User: How does a nanobody grip a site made mostly of strands, where greasy isoleucine, leucine and valine side chains lie among charged aspartate, arginine and lysine? The target is a PEGA domain-containing protein from Pseudomonadota.

Target sequence: MNKGVTLLLVTGAFIGSMLTEGCTQMPTEKQSVSDMRPQISFKADGNRAQSSRVIVDGLDMGVVSDFIDGKSAVRVLPGTHIVSVISDTGVLLTEKVYLGDGVSRSFIVK

Starting nanobody: EVQLVESGGGLVQPGGSLRLSCAASGFSLSSVLAIGWVRRAPGKGEELVAYIIIKYGITDYADSVKGRFTISADISKNTAYLQMNSLRVEDTAVYYCAKGNLGQRGSFDHWGQGTLVTVSS

Computed backbone of the complex, before any changes:
Amino acid sequence: MNKGVTLLLVTGAFIGSMLTEGCTQMPTEKQSVSDMRPQISFKADGNRAQSSRVIVDGLDMGVVSDFIDGKSAVRVLPGTHIVSVISDTGVLLTEKVYLGDGVSRSFIVK
Amino acid sequence: EVQLVESGGGLVQPGGSLRLSCAASGFSLSSVLAIGWVRRAPGKGEELVAYIIIKYGITDYADSVKGRFTISADISKNTAYLQMNSLRVEDTAVYYCAKGNLGQRGSFDHWGQGTLVTVSS
């Protein structure tokens, strides 16, 4: 029954720069017949809000103005996400939200 | 040269604790957006287990580790940490530290080489 794989201890040898990354960020671009992934967009007025950075799960997705409601959106996997909007002077928005397939959610950034 | 070097992995029994370190060189942790810990278990994909937005101290965790793992950063030592408590066999993985910067869309831009954590009797 438990014929498990023998785990080998891997010494953390430092070898020059590794250019190939095995990790992918979210959202990843995914080719499918239909894309039901949740969408995140924003409503924002003013230069500060529109130029602020959109952070999803710790990753910078771009500026708010790239993802204005009705124009463009960040696509994410279904599940719970933390959406933050960060300006030069501080955090404008941080929300933990559950997003299911086919859902579009718009956030107001002031 | 930008580098992230993980340490602190090893063999531990279920219920035990380990603290992983991520030493940064070639840049200051105060200059990055976020540090994340990503793990890769045998036969599974990659999982972002924790991250910290350095300037604001905003943290979050994967549901699988919430309440057991704590991410932190010490700017004066230029090092991030992952305290792992109440370890389970399913936490067995190679753990990578990665950094993200403002203006670097959609990905972590530098990764360490990883440190192996084995949870086994």
């Amino acid at each position: 029954m438990n014929k498990g794989v023998t785990l080998l201890l891997v010494t953390g040898a430092f070898i020059g720069s590794m250019l190939t990354e095995g990790c992918t960020q979210m959202p990843t671009e995914k080719q499918s017949v239909s894309d039901m992934r949740p969408q995140i967009s924003f409503k924002a007025d003013g230069n500060r809000a529109q130029s602020s950075r959109v952070i999803v799960d710790g990753l910078d997705m771009g500026v708010v103005s790239d993802f204005i409601d009705g124009k463009s959106a960040v696509r994410v996997l279904p599940g719970t996400h933390i959406v933050s909007v960060i300006s030069d002077t501080g955090v404008l928005l941080t929300e933990k939200v559950y997003l299911g397939d086919g859902v579009s959610r718009s956030f107001i950034v002031k | 040269e930008v580098q992230l070097v993980e340490s602190g992995g090893g063999l531990v029994q279920p219920g035990g604790s380990l603290r992983l370190s991520c030493a940064a060189s070639g840049f200051s942790l105060s200059s990055v957006l976020a540090i994340g810990w990503v793990r890769r278990a045998p036969g599974k994909g990659e999982e972002l287990v924790a991250y910290i937005i350095i300037k604001y101290g905003i943290t979050d965790y994967a549901d699988s580790v919430k309440g057991r793992f704590t991410i932190s950063a010490d700017i004066s030592k230029n090092t991030a940490y992952l305290q792992m408590n109440s370890l389970r066999v399913e936490d067995t993985a190679v753990y990578y530290c990665a950094k993200g910067n403002l203006g670097q869309r959609g990905s972590f831009d530098h990764w360490g080489q990883g440190t192996l954590v084995t949870v086994s009797s």

Model: In general, it has to cover nonpolar surface while leaving polar groups with either water or a partner. Every structure and every shift in binding described here comes from computation, not experiment. Residues are numbered sequentially along each chain, without an antibody numbering scheme, and each design is compared with the incumbent, the best one so far.

User: What does I53Y do in the binder's CDR2?

Model: It is predicted to weaken binding. I53 rests against target I86, a match of two aliphatic side chains, whereas the tyrosine design has no reliably modelled placement. A larger ring with a polar tip may fit this spot poorly.

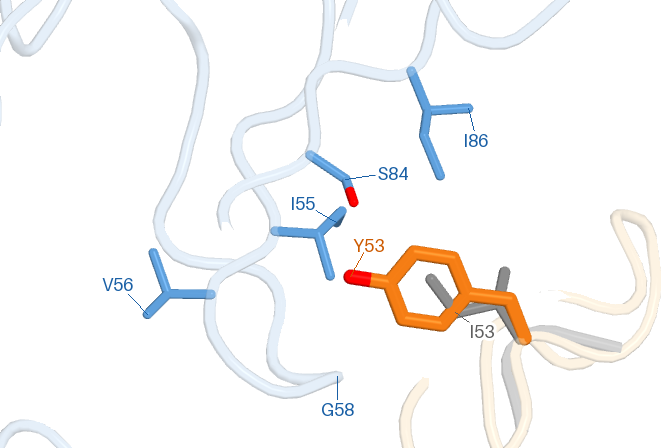
Binder I53Y overlaid on the incumbent's pose, with the old side chain gray, the new one orange and target residues, including I55, G58 and I86, blue. Each close-up shows one of several predicted models, with close polar atoms joined by dashes; the text follows the consensus of the predictions, so the two can differ.

User: And Y56K, in the same loop?

Model: This replacement is predicted to be harmful. The Y56 ring lies against target I86, G90 and V91. With lysine the complex is uncertain, but a flexible, charged chain is plausibly a poor cover for that nonpolar patch.

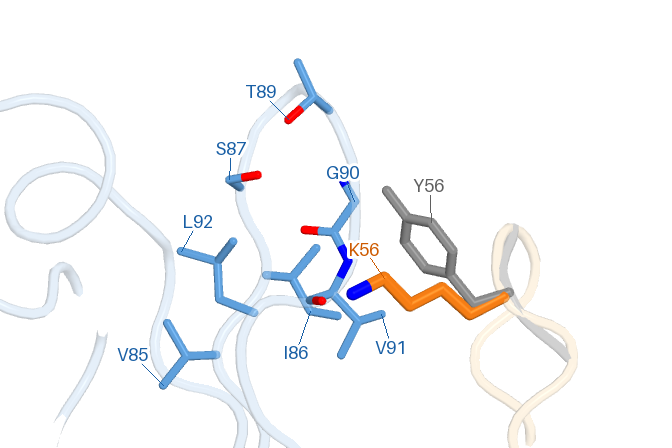
Binder Y56K on the incumbent's pose, near target I86, G90 and V91.

User: How does R105N in CDR3 fare?

Model: Weaker binding is predicted. R105 forms a salt bridge with target D66 and leans on target M61 and G62. Asparagine is shorter and neutral, so it cannot supply that ion pair. This may explain the loss, though the new contacts are unresolved.

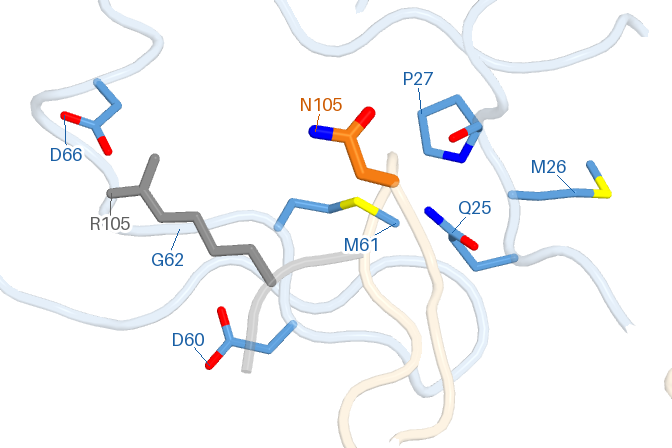
Binder R105N on the incumbent's pose, with target M61, G62 and D66.

User: What about S107M, two residues along?

Model: It too is predicted to weaken binding. S107 only grazes target L59, and the methionine design finds no dependable pose. So slight a contact does not explain the result.

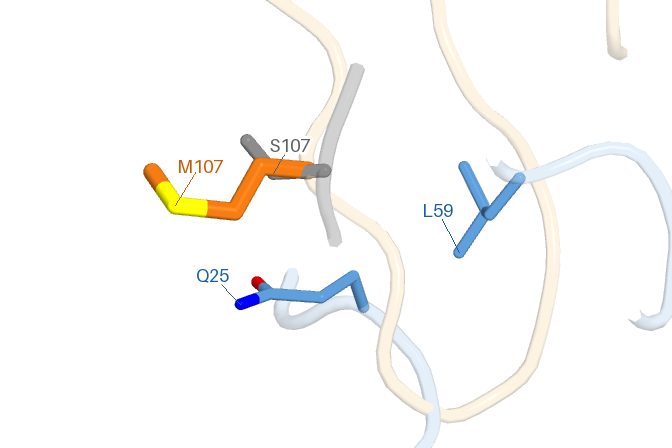
Binder S107M on the incumbent's pose, beside target Q25 and L59.

User: Back in CDR2, what happens with I58T?

Model: The prediction is that it harms binding, so the starting design remains the incumbent. I58 brushes target V91 and T94, and where threonine would sit is unclear. Threonine keeps the branching but is smaller and more polar, which suggests that nonpolar bulk matters even at this fringe.

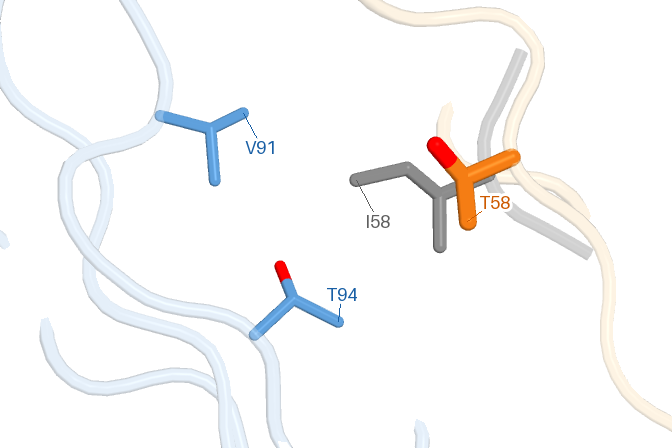
Binder I58T on the incumbent's pose, next to target V91 and T94.

User: What does Y51F, also in CDR2, do?

Model: It is predicted to strengthen binding greatly, and this design becomes the incumbent. Y51 sits against target D57 and G58. F51 keeps both contacts and adds target I82, while binder I53 now meets target G58. The replacement removes only a hydroxyl. Burying a hydroxyl without a good partner is costly, so its removal probably lets the ring settle against the nonpolar surface.

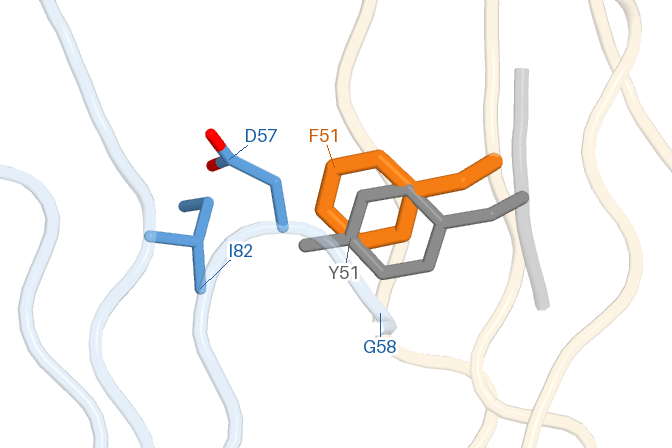
Binder Y51F with target D57, G58 and I82.

User: With F51 in place, how does I53W do?

Model: Binding is predicted to be much weaker. In the incumbent, I53 lies against target G58, and with tryptophan no trustworthy pose emerges. Both aromatics tried here lose ground, so the space probably suits a compact side chain.

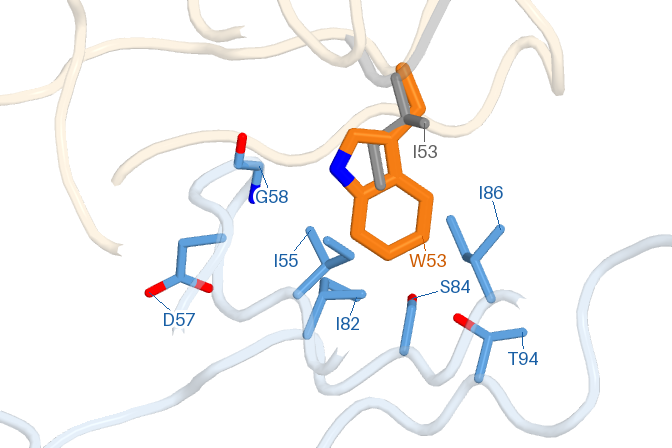
Binder I53W on the incumbent's pose, among target I55, G58, I82 and I86.

User: What about G106F in CDR3?

Model: It is predicted to be harmful. G106 makes a backbone-to-backbone hydrogen bond with target D60. F106 keeps it and adds contact with target M61, but the binder moves. Binder R105 gains a hydrogen bond to the backbone of target M61 and binder W111 reaches target V5, while binder L33 loses target D60. The added contacts apparently do not repay the disturbed fit.

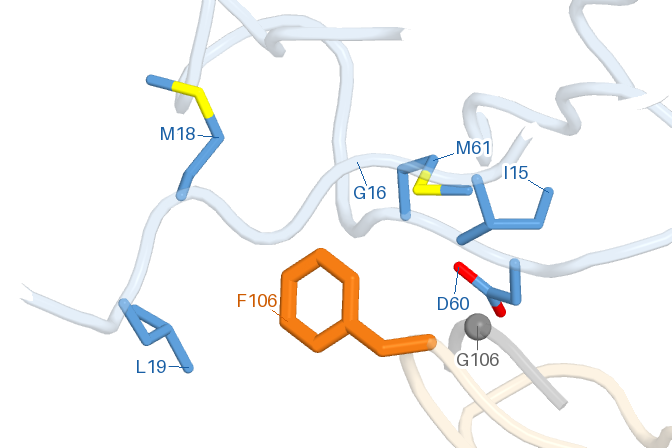
Binder G106F with target residues including D60 and M61.

User: And G106V at the same position?

Model: Valine is predicted to weaken binding severely. The design has no reliable pose, so the bond to target D60 cannot be confirmed. Since phenylalanine also loses, this position may need glycine's small size or backbone freedom, and branching close to the backbone could be especially awkward.

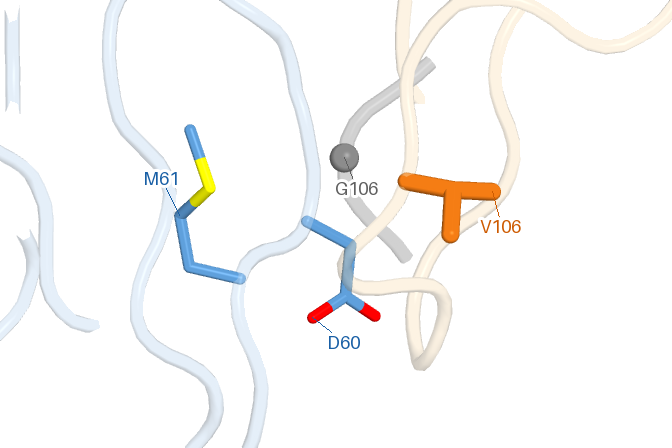
Binder G106V on the incumbent's pose, by target D60 and M61.

User: What does S107R do?

Model: It is predicted to be harmless, with binding about unchanged, and is not carried forward. Arginine, like serine, just skims target L59, although the pose shifts and binder R105 loses contact with target G62. These contacts do not reveal why arginine is tolerated here when methionine is not in the starting design.

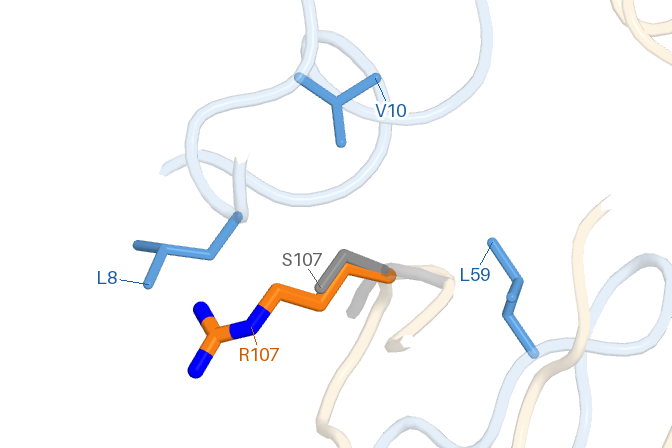
Binder S107R, with the incumbent overlaid on the new pose, near target L8, V10 and L59.

User: Suppose A34Q in CDR1 comes together with F51Q?

Model: The pair is predicted to be very harmful. A34 touches target G58, and F51 covers target D57, G58 and I82. The glutamine design cannot be placed with confidence. Two polar amides may suit this closely packed patch badly, but the blame cannot be divided between them.

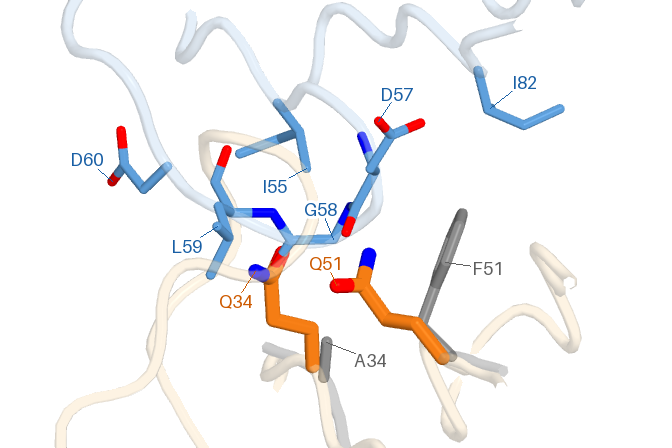
Binder A34Q and F51Q on the incumbent's pose, with target D57, G58 and I82.

User: How does I58S fare?

Model: Much weaker binding is predicted. In this incumbent, binder I58 lightly touches target I82, S84 and T94, while serine's contacts are uncertain. As with threonine, a smaller polar residue does worse. Isoleucine may shield the interface edge or support its own loop, since such faint contacts hardly account for so large a loss.

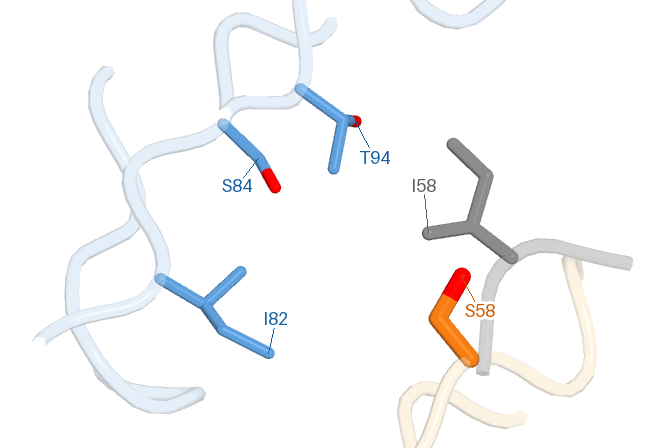
Binder I58S with target I82, S84 and T94.

User: What if I53W is combined with F108Y in CDR3?

Model: Together they are predicted to weaken binding sharply. The incumbent sets I53 against target G58 and F108 against target L59, and the new design has no convincing pose. I53W alone already carries a large predicted penalty, so this says little about adding a hydroxyl at 108.

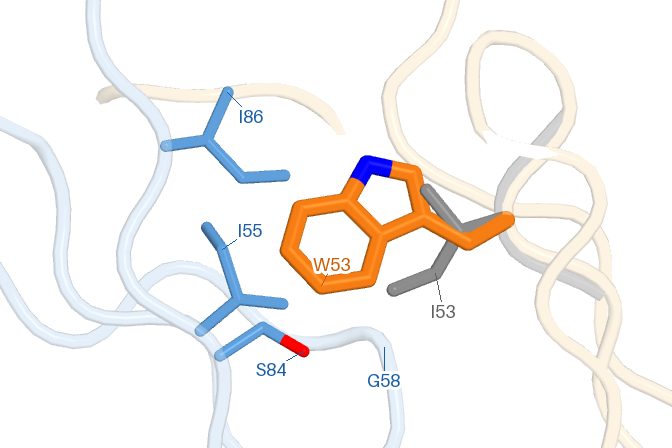
Binder I53W from the paired design, on the incumbent's pose near target I55, G58, S84 and I86.

User: And Q104G in CDR3?

Model: This one is predicted to be helpful, and it joins F51 in a new incumbent. Glutamine and glycine both have only marginal contact with target D60. The pose shifts, however, and binder R105 leaves the like-charged target R53, also giving up its packing against target M61 and G62. A more flexible loop may relieve that repulsion, which would make the benefit indirect.

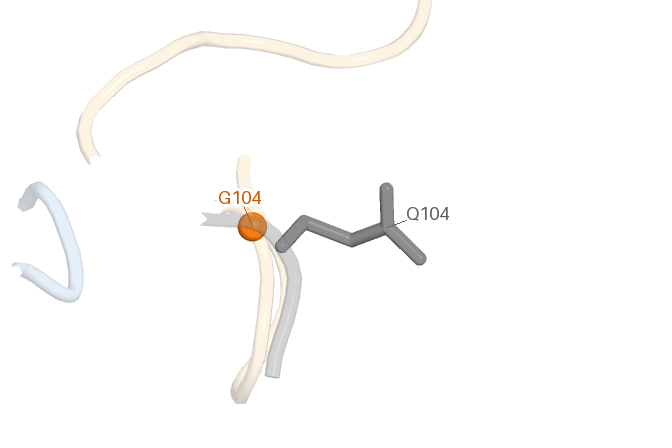
Binder Q104G, with the previous design overlaid on the new pose and no target residue close enough to draw.

User: What comes of F51H with F108M?

Model: A large loss of binding is predicted. F51 contacts target D57, G58 and I82, F108 contacts target L59, and neither new residue can be located reliably. Histidine makes the ring at 51 smaller and more polar, while methionine trades a flat ring for a flexible chain. Either or both could be responsible.

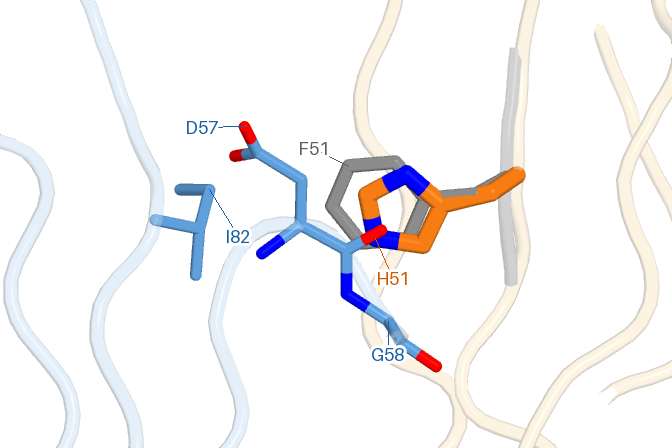
Binder F51H on the incumbent's pose, beside target D57, G58 and I82.

User: How about G100A with N101S, both in CDR3?

Model: They are predicted to strengthen binding, and both pass into the incumbent. G100 has no steady target contact, whereas A100 just reaches target G58 and L59 in a shifted pose. S101 brushes target D60, as N101 does. The added methyl might fill a small gap, or serine might help the loop settle, but neither replacement is tested alone.

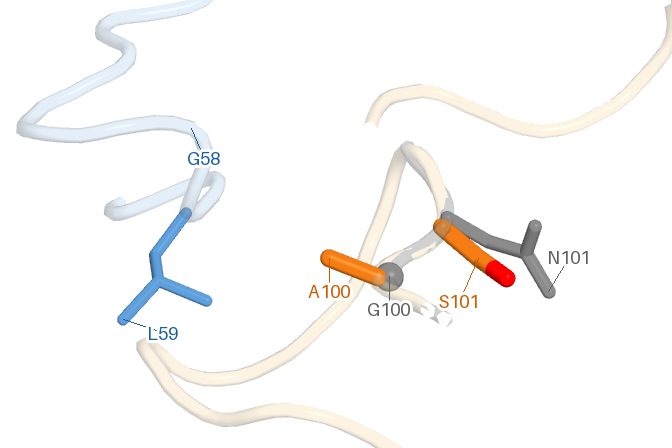
Binder G100A and N101S with target G58 and L59.

User: What does L33W do in CDR1?

Model: It is predicted to weaken binding greatly. L33 nestles against target I55 and D60. W33 keeps I55, trades D60 for target I86 and hydrogen-bonds to the backbone of target G58. The binder shifts, bringing its L102 against target D60. The bulky indole probably makes its new contacts at the expense of a better overall fit.

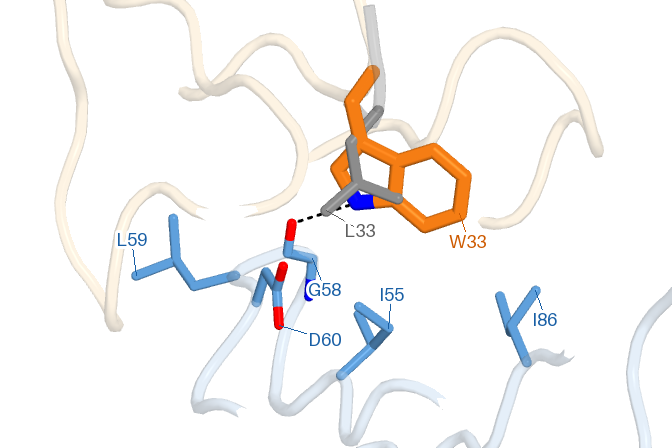
Binder L33W with target I55, G58, D60 and I86.

User: Which design is best overall?

Model: The one carrying Y51F, G100A, N101S and Q104G. It is predicted to bind far more strongly than the start, and its interface is modelled with confidence.

Final sequence: EVQLVESGGGLVQPGGSLRLSCAASGFSLSSVLAIGWVRRAPGKGEELVAFIIIKYGITDYADSVKGRFTISADISKNTAYLQMNSLRVEDTAVYYCAKASLGGRGSFDHWGQGTLVTVSS

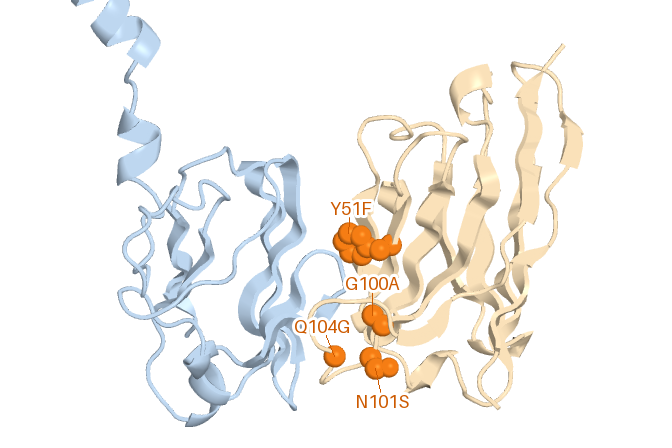
The whole final complex, with the target pale blue, the binder pale orange and the side chains that differ from the start as orange spheres.

User: So what does this target want from a binder?

Model: The predictions favor closely fitted nonpolar side chains. Binder F51 covers target D57, G58 and I82 and does best without a hydroxyl. Binder L33 meets target I55 and D60, and binder A34 and I53 meet target G58. The ring of binder Y56 covers target I86, G90 and V91, and binder F108 rests on target L59, though positions 34 and 108 are never varied alone.

Around this core, binder G103 and G106 hydrogen-bond through their backbones to target D60, and the binder's own D60 forms a salt bridge with target K96. Of these binder residues only G106 is varied, and glycine does best. Elsewhere in CDR3, the predictions favor small residues, namely G104 and the A100 and S101 pair, along with arginine over asparagine at 105, at least in the starting design.

They argue against aromatic bulk at binder positions 33 and 53, lysine at 56, small polar residues at 58, and valine or phenylalanine at 106. Even where a larger side chain adds contacts, as at 33 and 106, the predictions favor the smaller residue already in place.